# Designing a minibinder against TsaE

The target is the tRNA threonylcarbamoyladenosine biosynthesis protein TsaE from Eubacteriales.

Target sequence: MQTLYKTNSPQETFELGEKLAQNLKGGEVICLYGELGAGKTVFAKGLGKGLGLKEEITSPTFTLIQEYELEGQELKFVHMDLYRLQRPEEAEVIGVTDYFKEENICLIEWPEIIQDLLPEERIEISIEGSGELPREIVFTAIKNLVE

Starting binder: QEEEKKKPDRTISLINLYLMFLTEIIILRRELDDAEDDDDDEESEEEAAKLEKRIRRLLRILRRVRRRLRAIAESSSSEEEEEEEEQ

The predicted pose of the binder on its target:
Amino acid sequence: MQTLYKTNSPQETFELGEKLAQNLKGGEVICLYGELGAGKTVFAKGLGKGLGLKEEITSPTFTLIQEYELEGQELKFVHMDLYRLQRPEEAEVIGVTDYFKEENICLIEWPEIIQDLLPEERIEISIEGSGELPREIVFTAIKNLVE
Amino acid sequence: QEEEKKKPDRTISLINLYLMFLTEIIILRRELDDAEDDDDDEESEEEAAKLEKRIRRLLRILRRVRRRLRAIAESSSSEEEEEEEEQ
Repeated sequence: MQTLYKTNSPQETFELGEKLAQNLKGGEVICLYGELGAGKTVFAKGLGKGLGLKEEITSPTFTLIQEYELEGQELKFVHMDLYRLQRPEEAEVIGVTDYFKEENICLIEWPEIIQDLLPEERIEISIEGSGELPREIVFTAIKNLVE
Repeated sequence: QEEEKKKPDRTISLINLYLMFLTEIIILRRELDDAEDDDDDEESEEEAAKLEKRIRRLLRILRRVRRRLRAIAESSSSEEEEEEEEQ
């Protein structure tokens, strides 16, 4: 299932992240695609706010993986930035897939290097646009269709 | 086409990963030392606990990287020795 959104400001991109959070219940793996400066971090901050995080999230480019606890819930928000990785084996060694659990909501920036490690059921979000221009944001729910 | 492939050799990529995390551990240990020196502050104690947890995770990753590198070295040696004997 694919849904297109258009945002005309960082605030609108933030709010779209907040709206997505309302539909998350745990176990989701969210893959965030977009070039540098497309608005991935703005979207991620909106998502964190919508999940009820007290602290502002920052991109974990240097730490690769950052965990945030969600108050009042038995859920964690797990934010990954795989930009610095050069081979899929590196992601296996750092344990990226260990986080794909029912009690986690995972957001993965720069997921391309682990394409073969991603679960079949996932959400893909693609952000296009730069500078002062509007963003086109495509949500794709990837499901295993049995029926 | 082939010249577009910039992937480092498997062994080199694992060594680079090891060095990256070792560097991060060094940085985090300095931050931990700073947080422990400021023990009049409850937020500093929480920060120290978070830093310790992150350092512990990175040390586990370093052990995994070393194991992987060792396994690669062993299979390379093994393969070189097998081909010269004939019946």

Every structure and binding effect described here was computed, not measured.

## Helix 1 and the target's F62–L64 loop

The predicted effect of binder substitution M20→E on affinity was detrimental. Methionine had only grazed the target's L64 and R84, yet with glutamate the binder found no reliable pose. A charge beside that leucine was probably unwelcome, even with an arginine nearby. The starting design remained the incumbent.

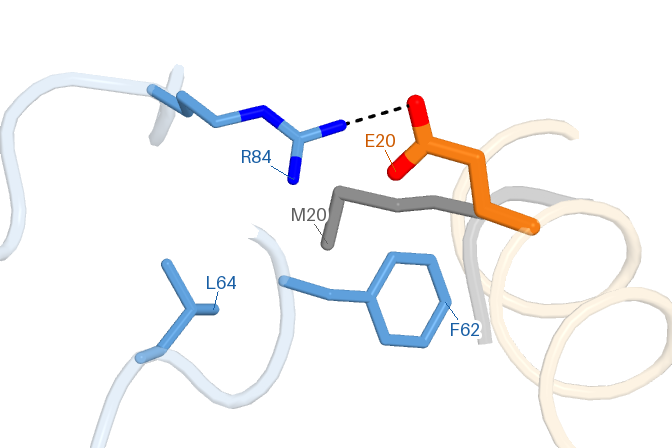
M20→E near the target's F62, L64 and R84, with the old side chain gray, the new one orange and target residues blue. Dashes in these pictures mark polar contacts in a single prediction; the text counts only contacts that most of the models share.

For E24→P, the bottom line was improved predicted binding, and it became the incumbent. Glutamate had hardly reached the target's F62 and T63, whereas proline packed against both. Proline often strains a helix, but its nonpolar ring apparently suited this aromatic neighborhood. Binder R54 also gained a hydrogen bond to target Q66, while R10 and V65 lost packing on target E89 and V93, respectively.

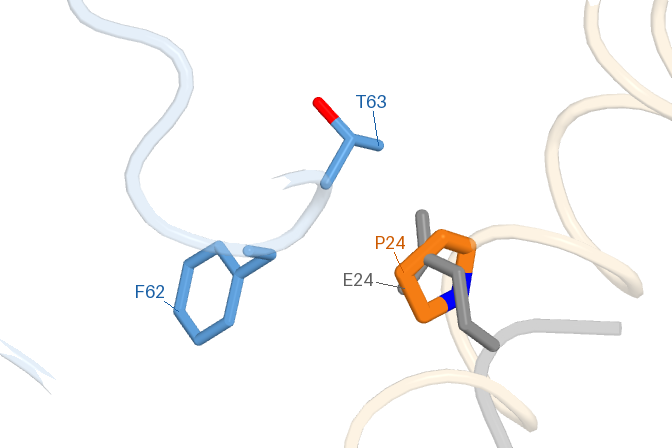
E24→P beside the target's F62 and T63.

In the variant with R10→K, F21→Y and L58→K, the modelled association was far weaker than the incumbent's, with no dependable pose. Binder F21 had rested on the target's T63, L64 and I94, while R10 skimmed target R87 and L58 skimmed T63. Adding a hydroxyl and a charge around a largely nonpolar patch may have been costly, though no single culprit could be identified.

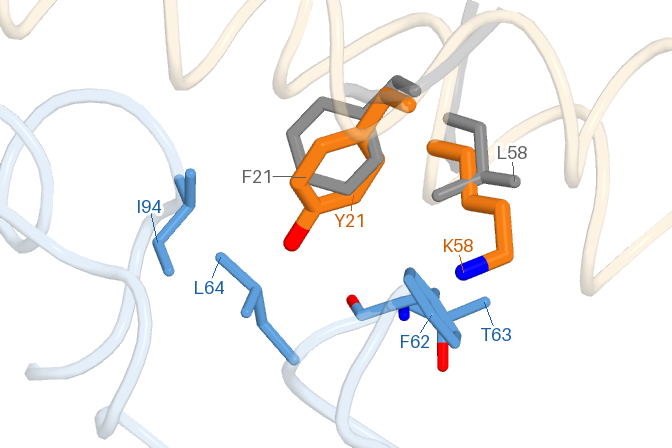
F21→Y and L58→K laid onto the earlier design's pose, with the target's F62, T63, L64 and I94.

## Helix 2 and the target's V93 and I94

Carrying I61→M, the binder was predicted to bind far better, and it took over as incumbent. Isoleucine had packed on the target's I94; methionine kept that contact and reached I65 too. Its longer, flexible chain seemed well suited to spanning these hydrophobic residues. Binder R57 gained packing and a salt bridge with target E67, and L58 settled onto target T63, although L17 left target I94.

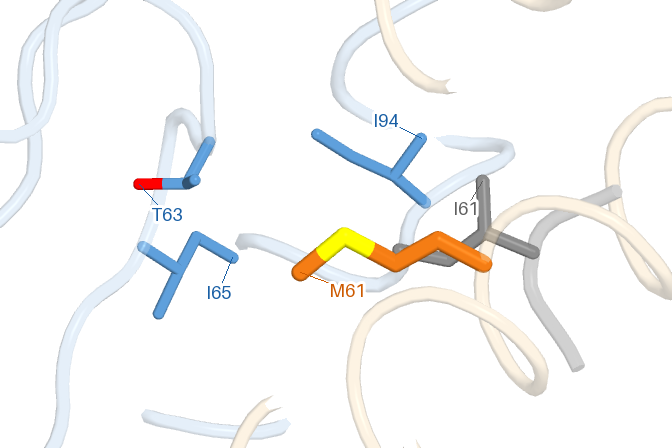
I61→M with the target's T63, I65 and I94.

The computed effect of V65→Y was severely detrimental. In the incumbent, this binder valine sat against the target's V93. With tyrosine, no convincing complex emerged, suggesting too little room for an aromatic ring. Valine stayed.

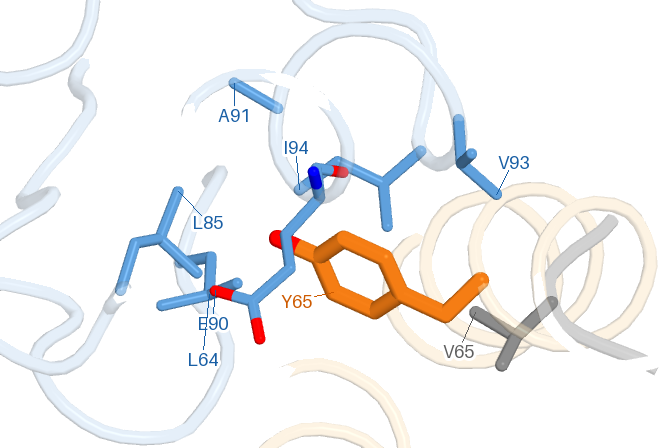
V65→Y laid onto the earlier design's pose, among the target's L64, L85, E90, A91, V93 and I94.

Together, K53→R, R68→H and R70→N gave poorer predicted binding and were dropped. Binder position 53 lost its salt bridge to target E69. Histidine at 68 still touched the target's V93 but gave up arginine's packing and salt bridge with E89, while position 70 made no lasting contact either way. Losing these charge pairs may have outweighed new packing between binder L14 and target V93.

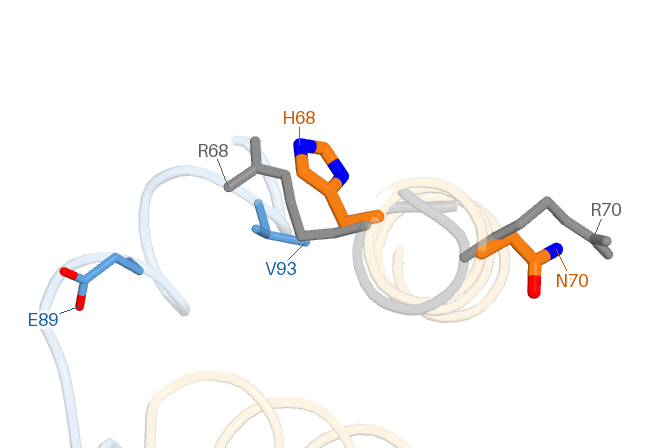
R68→H and R70→N, shown with the target's E89 and V93.

## Along the target's R87–D98 stretch

With S13→W, the complex was predicted to be much weaker than the incumbent's. The binder's small serine had fitted against the target's R87, and the tryptophan variant had no trustworthy pose. The bulky ring probably could not fit so close to the target, and serine was retained.

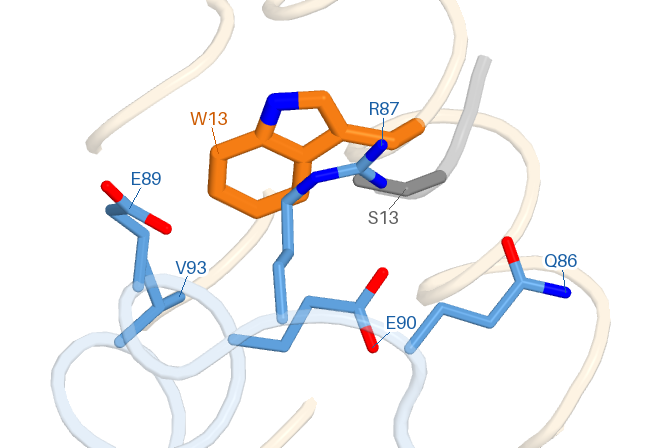
S13→W near the target's Q86, R87, E89, E90 and V93.

Carrying P8→A, L14→F, R57→V and L62→A, the binder improved in predicted binding and became the incumbent. Leucine at 14 had merely brushed the target's E89, E90 and V93, but phenylalanine packed on them all. Valine at 57 kept the packing on target E67 without the salt bridge. Alanine at 8 lost proline's contacts with target Q86 and R87, and binder position 62 stayed out of contact.

Binder K7, F21 and V65 also lost packing on target R87, T63 and V93, respectively. The broader side chain at 14 was a plausible source of the gain, but it was never tested alone.

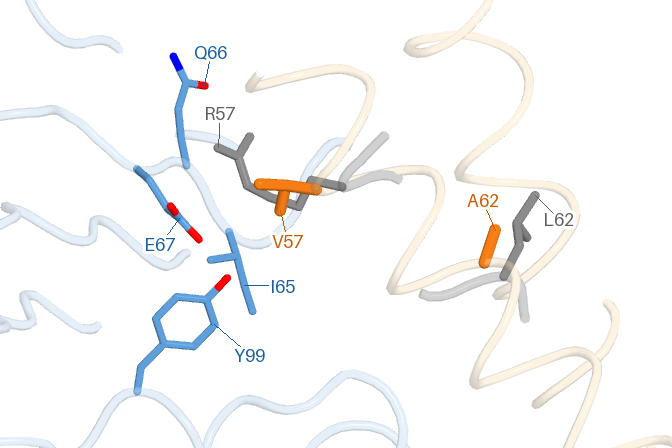
R57→V and L62→A, shown with the target's I65, Q66, E67 and Y99.

The expected effect of F14→I, R64→Q and V65→L was strongly detrimental, and the variant could not be placed reliably. Binder F14 had covered the target's E89, E90 and V93, and V65 lightly touched V93 and I94. Binder R64 had packed on the target's V93 and I94, hydrogen-bonded to the V93 backbone and formed a salt bridge with D98. Shorter, neutral glutamine could not supply that charge pair, though the other substitutions may have shared the blame.

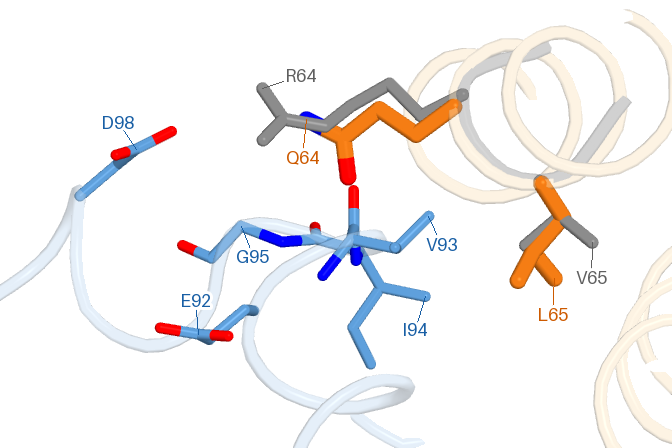
R64→Q and V65→L laid onto the earlier design's pose, with the target's E92, V93, I94, G95 and D98.

## The tail of helix 2 and the face of helix 1

E86→A left predicted binding essentially unaffected. Neither residue at this end of the binder engaged the target, so there was no contact to lose. The incumbent stood.

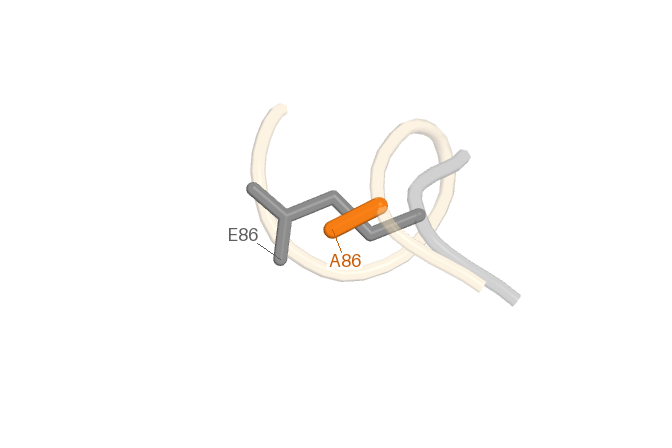
E86→A, with no target residue close enough to draw.

In the R10→L, M20→L and F21→I variant, the modelled association was stronger, making it the new incumbent. Leucine at 10 kept arginine's packing on target E89 without its salt bridge. Leucine at 20 packed on target L64 and R84 as methionine had, while isoleucine at 21 touched target L64 and I94 more lightly than phenylalanine.

Elsewhere, binder L17 regained target I94, and T23 and I27 met target F62. Binder K50, K53 and R68 lost salt bridges to target E55, E69 and E89, respectively. The smaller residue at 21 may have let helix 1 settle differently, but the credit belonged to the group.

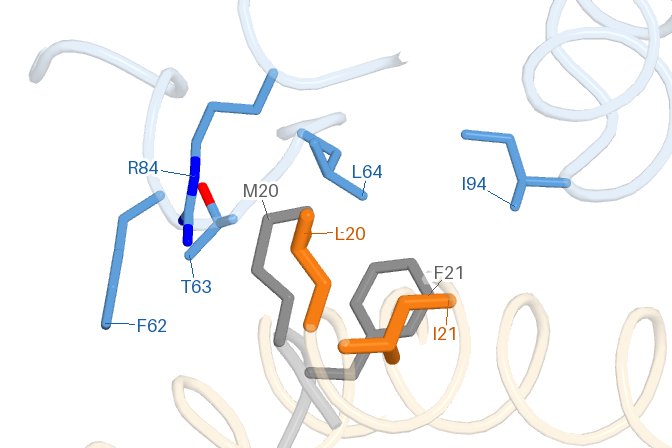
M20→L and F21→I with the target's F62, T63, L64, R84 and I94.

Carrying S76→P, the binder was about unchanged in predicted binding, so the substitution was not kept. Neither serine nor proline held a contact with the target. Binder T23 and I27 slipped off target F62, hinting that their packing contributed little.

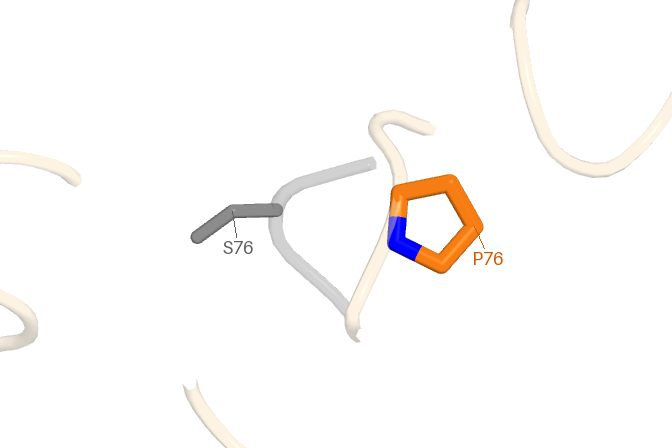
S76→P, with no target residue within drawing range.

## The target's E55 and the binder's periphery

For K53→R on its own, no effect on affinity was expected. Arginine preserved the binder's salt bridge to target E55 but lost lysine's hydrogen bond to the target's E67 backbone. Either positive residue seemed adequate, and lysine stayed.

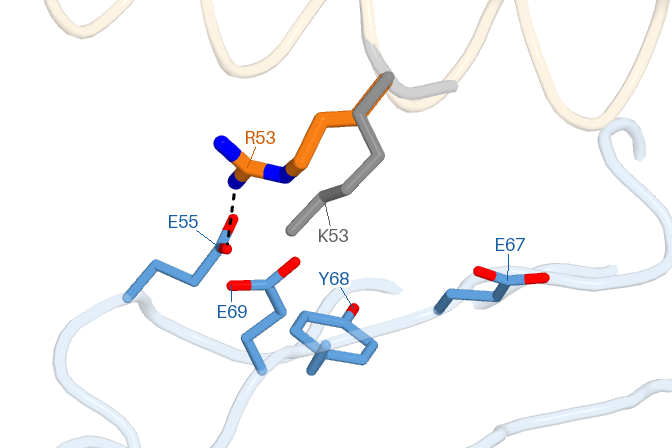
K53→R with the target's E55, E67, Y68 and E69.

The net result of K6→N, N16→D and A35→V was no real change in computed binding. None of these binder positions had a steady partner on the target, before or after. Binder L10 picked up packing on target R87, but the incumbent held.

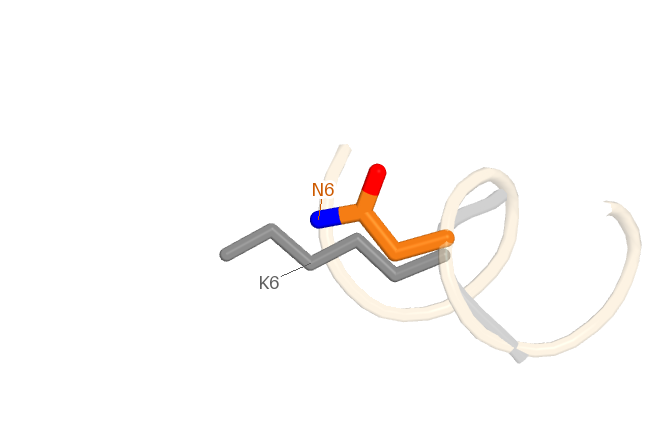
K6→N, with no target residue near enough to show.

With L59→Q, the modelled association was about as strong as the incumbent's, and leucine was retained. Neither side chain engaged the target. Binder T23 and I27 again left target F62 at no evident cost.

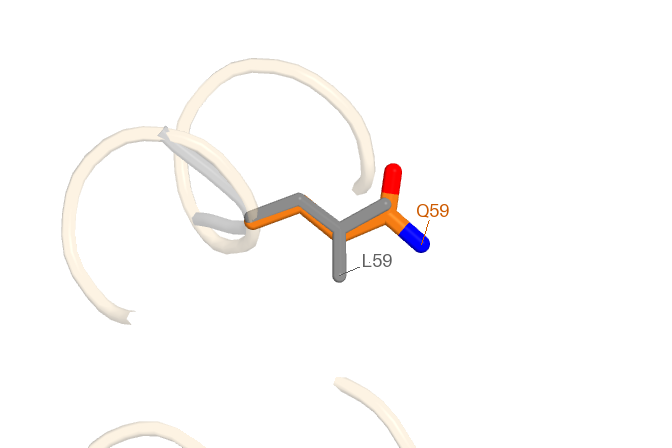
L59→Q, with no target residue close enough to appear.

Carrying R54→K, the binder was likewise predicted to bind about as well as the incumbent, which stayed. Arginine had made a salt bridge with the target's E55, packed on Q66 and hydrogen-bonded to Y68. Lysine only grazed Q66, and binder K53 lost its hydrogen bond to the target's E67 backbone. The contacts did not explain why so much could go without a penalty.

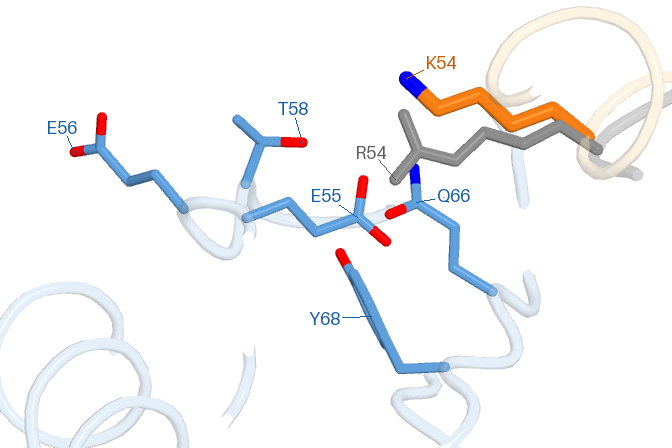
R54→K with the target's E55, E56, T58, Q66 and Y68.

## From the target's E89 to T63 and E55

The predicted effect of D9→W, L10→Y, L20→R and L28→F was detrimental, and they were set aside. Position 9 still only skimmed target R87, and position 10 still packed on target E89. Arginine at 20 exchanged packing on target L64 and R84 for a hydrogen bond to the R84 backbone and a salt bridge with E90.

F28 now packed on target T63 and binder R64 on target G95, but binder T23, P24 and I27 all left target F62. As with glutamate earlier, a charge at 20 may have been a poor replacement for nonpolar packing, although arginine was not tested alone.

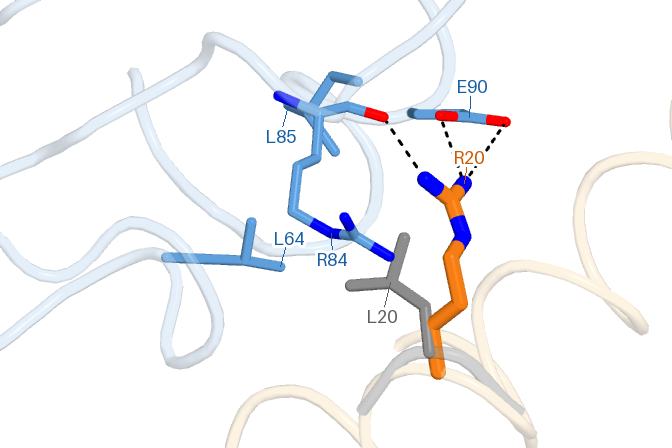
L20→R with the target's L64, R84, L85 and E90.

For L10→N, S13→N, L28→H and K53→N, the bottom line was far poorer predicted binding, with no credible pose. In the incumbent, L10 packed on target E89, S13 hydrogen-bonded to target E90, and L28 brushed target T63. Binder K53 engaged the target's E55 and E67 backbone. Lost packing, crowding at 13 and the missing charge could each have contributed, and the incumbent remained.

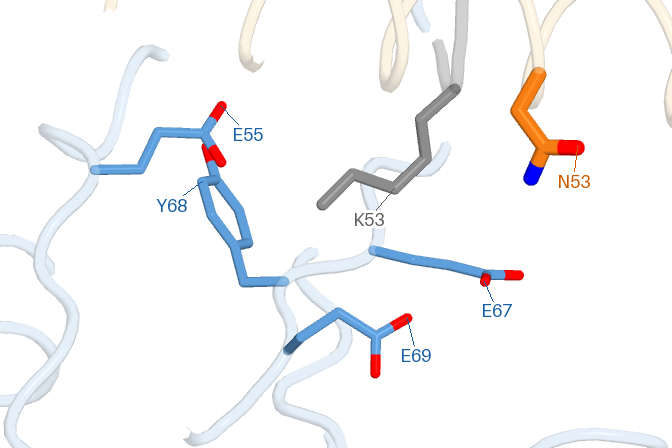
K53→N laid onto the earlier design's pose, with the target's E55, E67, Y68 and E69.

## The whole interface

The best design overall carried P8→A, R10→L, L14→F, M20→L, F21→I, E24→P, R57→V, I61→M and L62→A. It was predicted to bind far better than the starting design, with a confidently modelled interface.

Final binder: QEEEKKKADLTISFINLYLLILTPIIILRRELDDAEDDDDDEESEEEAAKLEKRIRVLLRMARRVRRRLRAIAESSSSEEEEEEEEQ

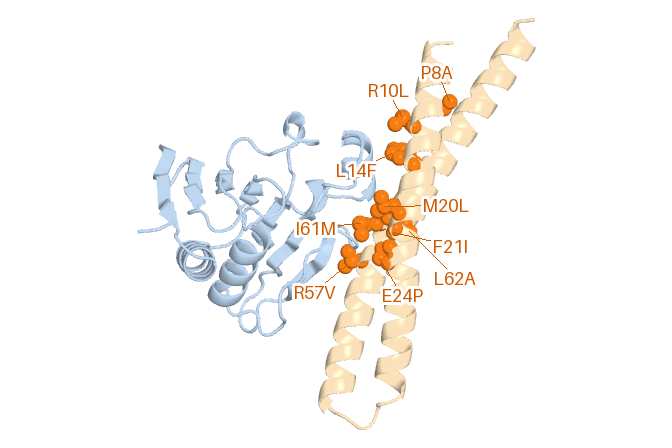
The final complex, with the target pale blue, the binder pale orange and side chains that differ from the start as orange spheres.

The predictions favored a nonpolar core. The clearest evidence was for flexible methionine at binder position 61, spanning the target's L64, I65 and I94, and compact proline at 24, against target F62. Binder L17 added packing on target E90 and I94. F14 over target E89, E90 and V93, and L20 against target L64 and R84, were also favored, though only within groups of substitutions.

Around that core, the models supported keeping binder R64 for the target's D98 and the backbone of E92 and V93. Binder R60 met target E67 and Y99, but was never varied. Near target E55, either lysine or arginine served at binder position 53 or 54.

The predictions argued against bulky aromatics at binder positions 13 and 65, where serine and valine fitted, and against charge at 20. More tentatively, they discouraged polar replacements at 21 and 58. Substitutions confined to positions away from the target offered no predicted gain.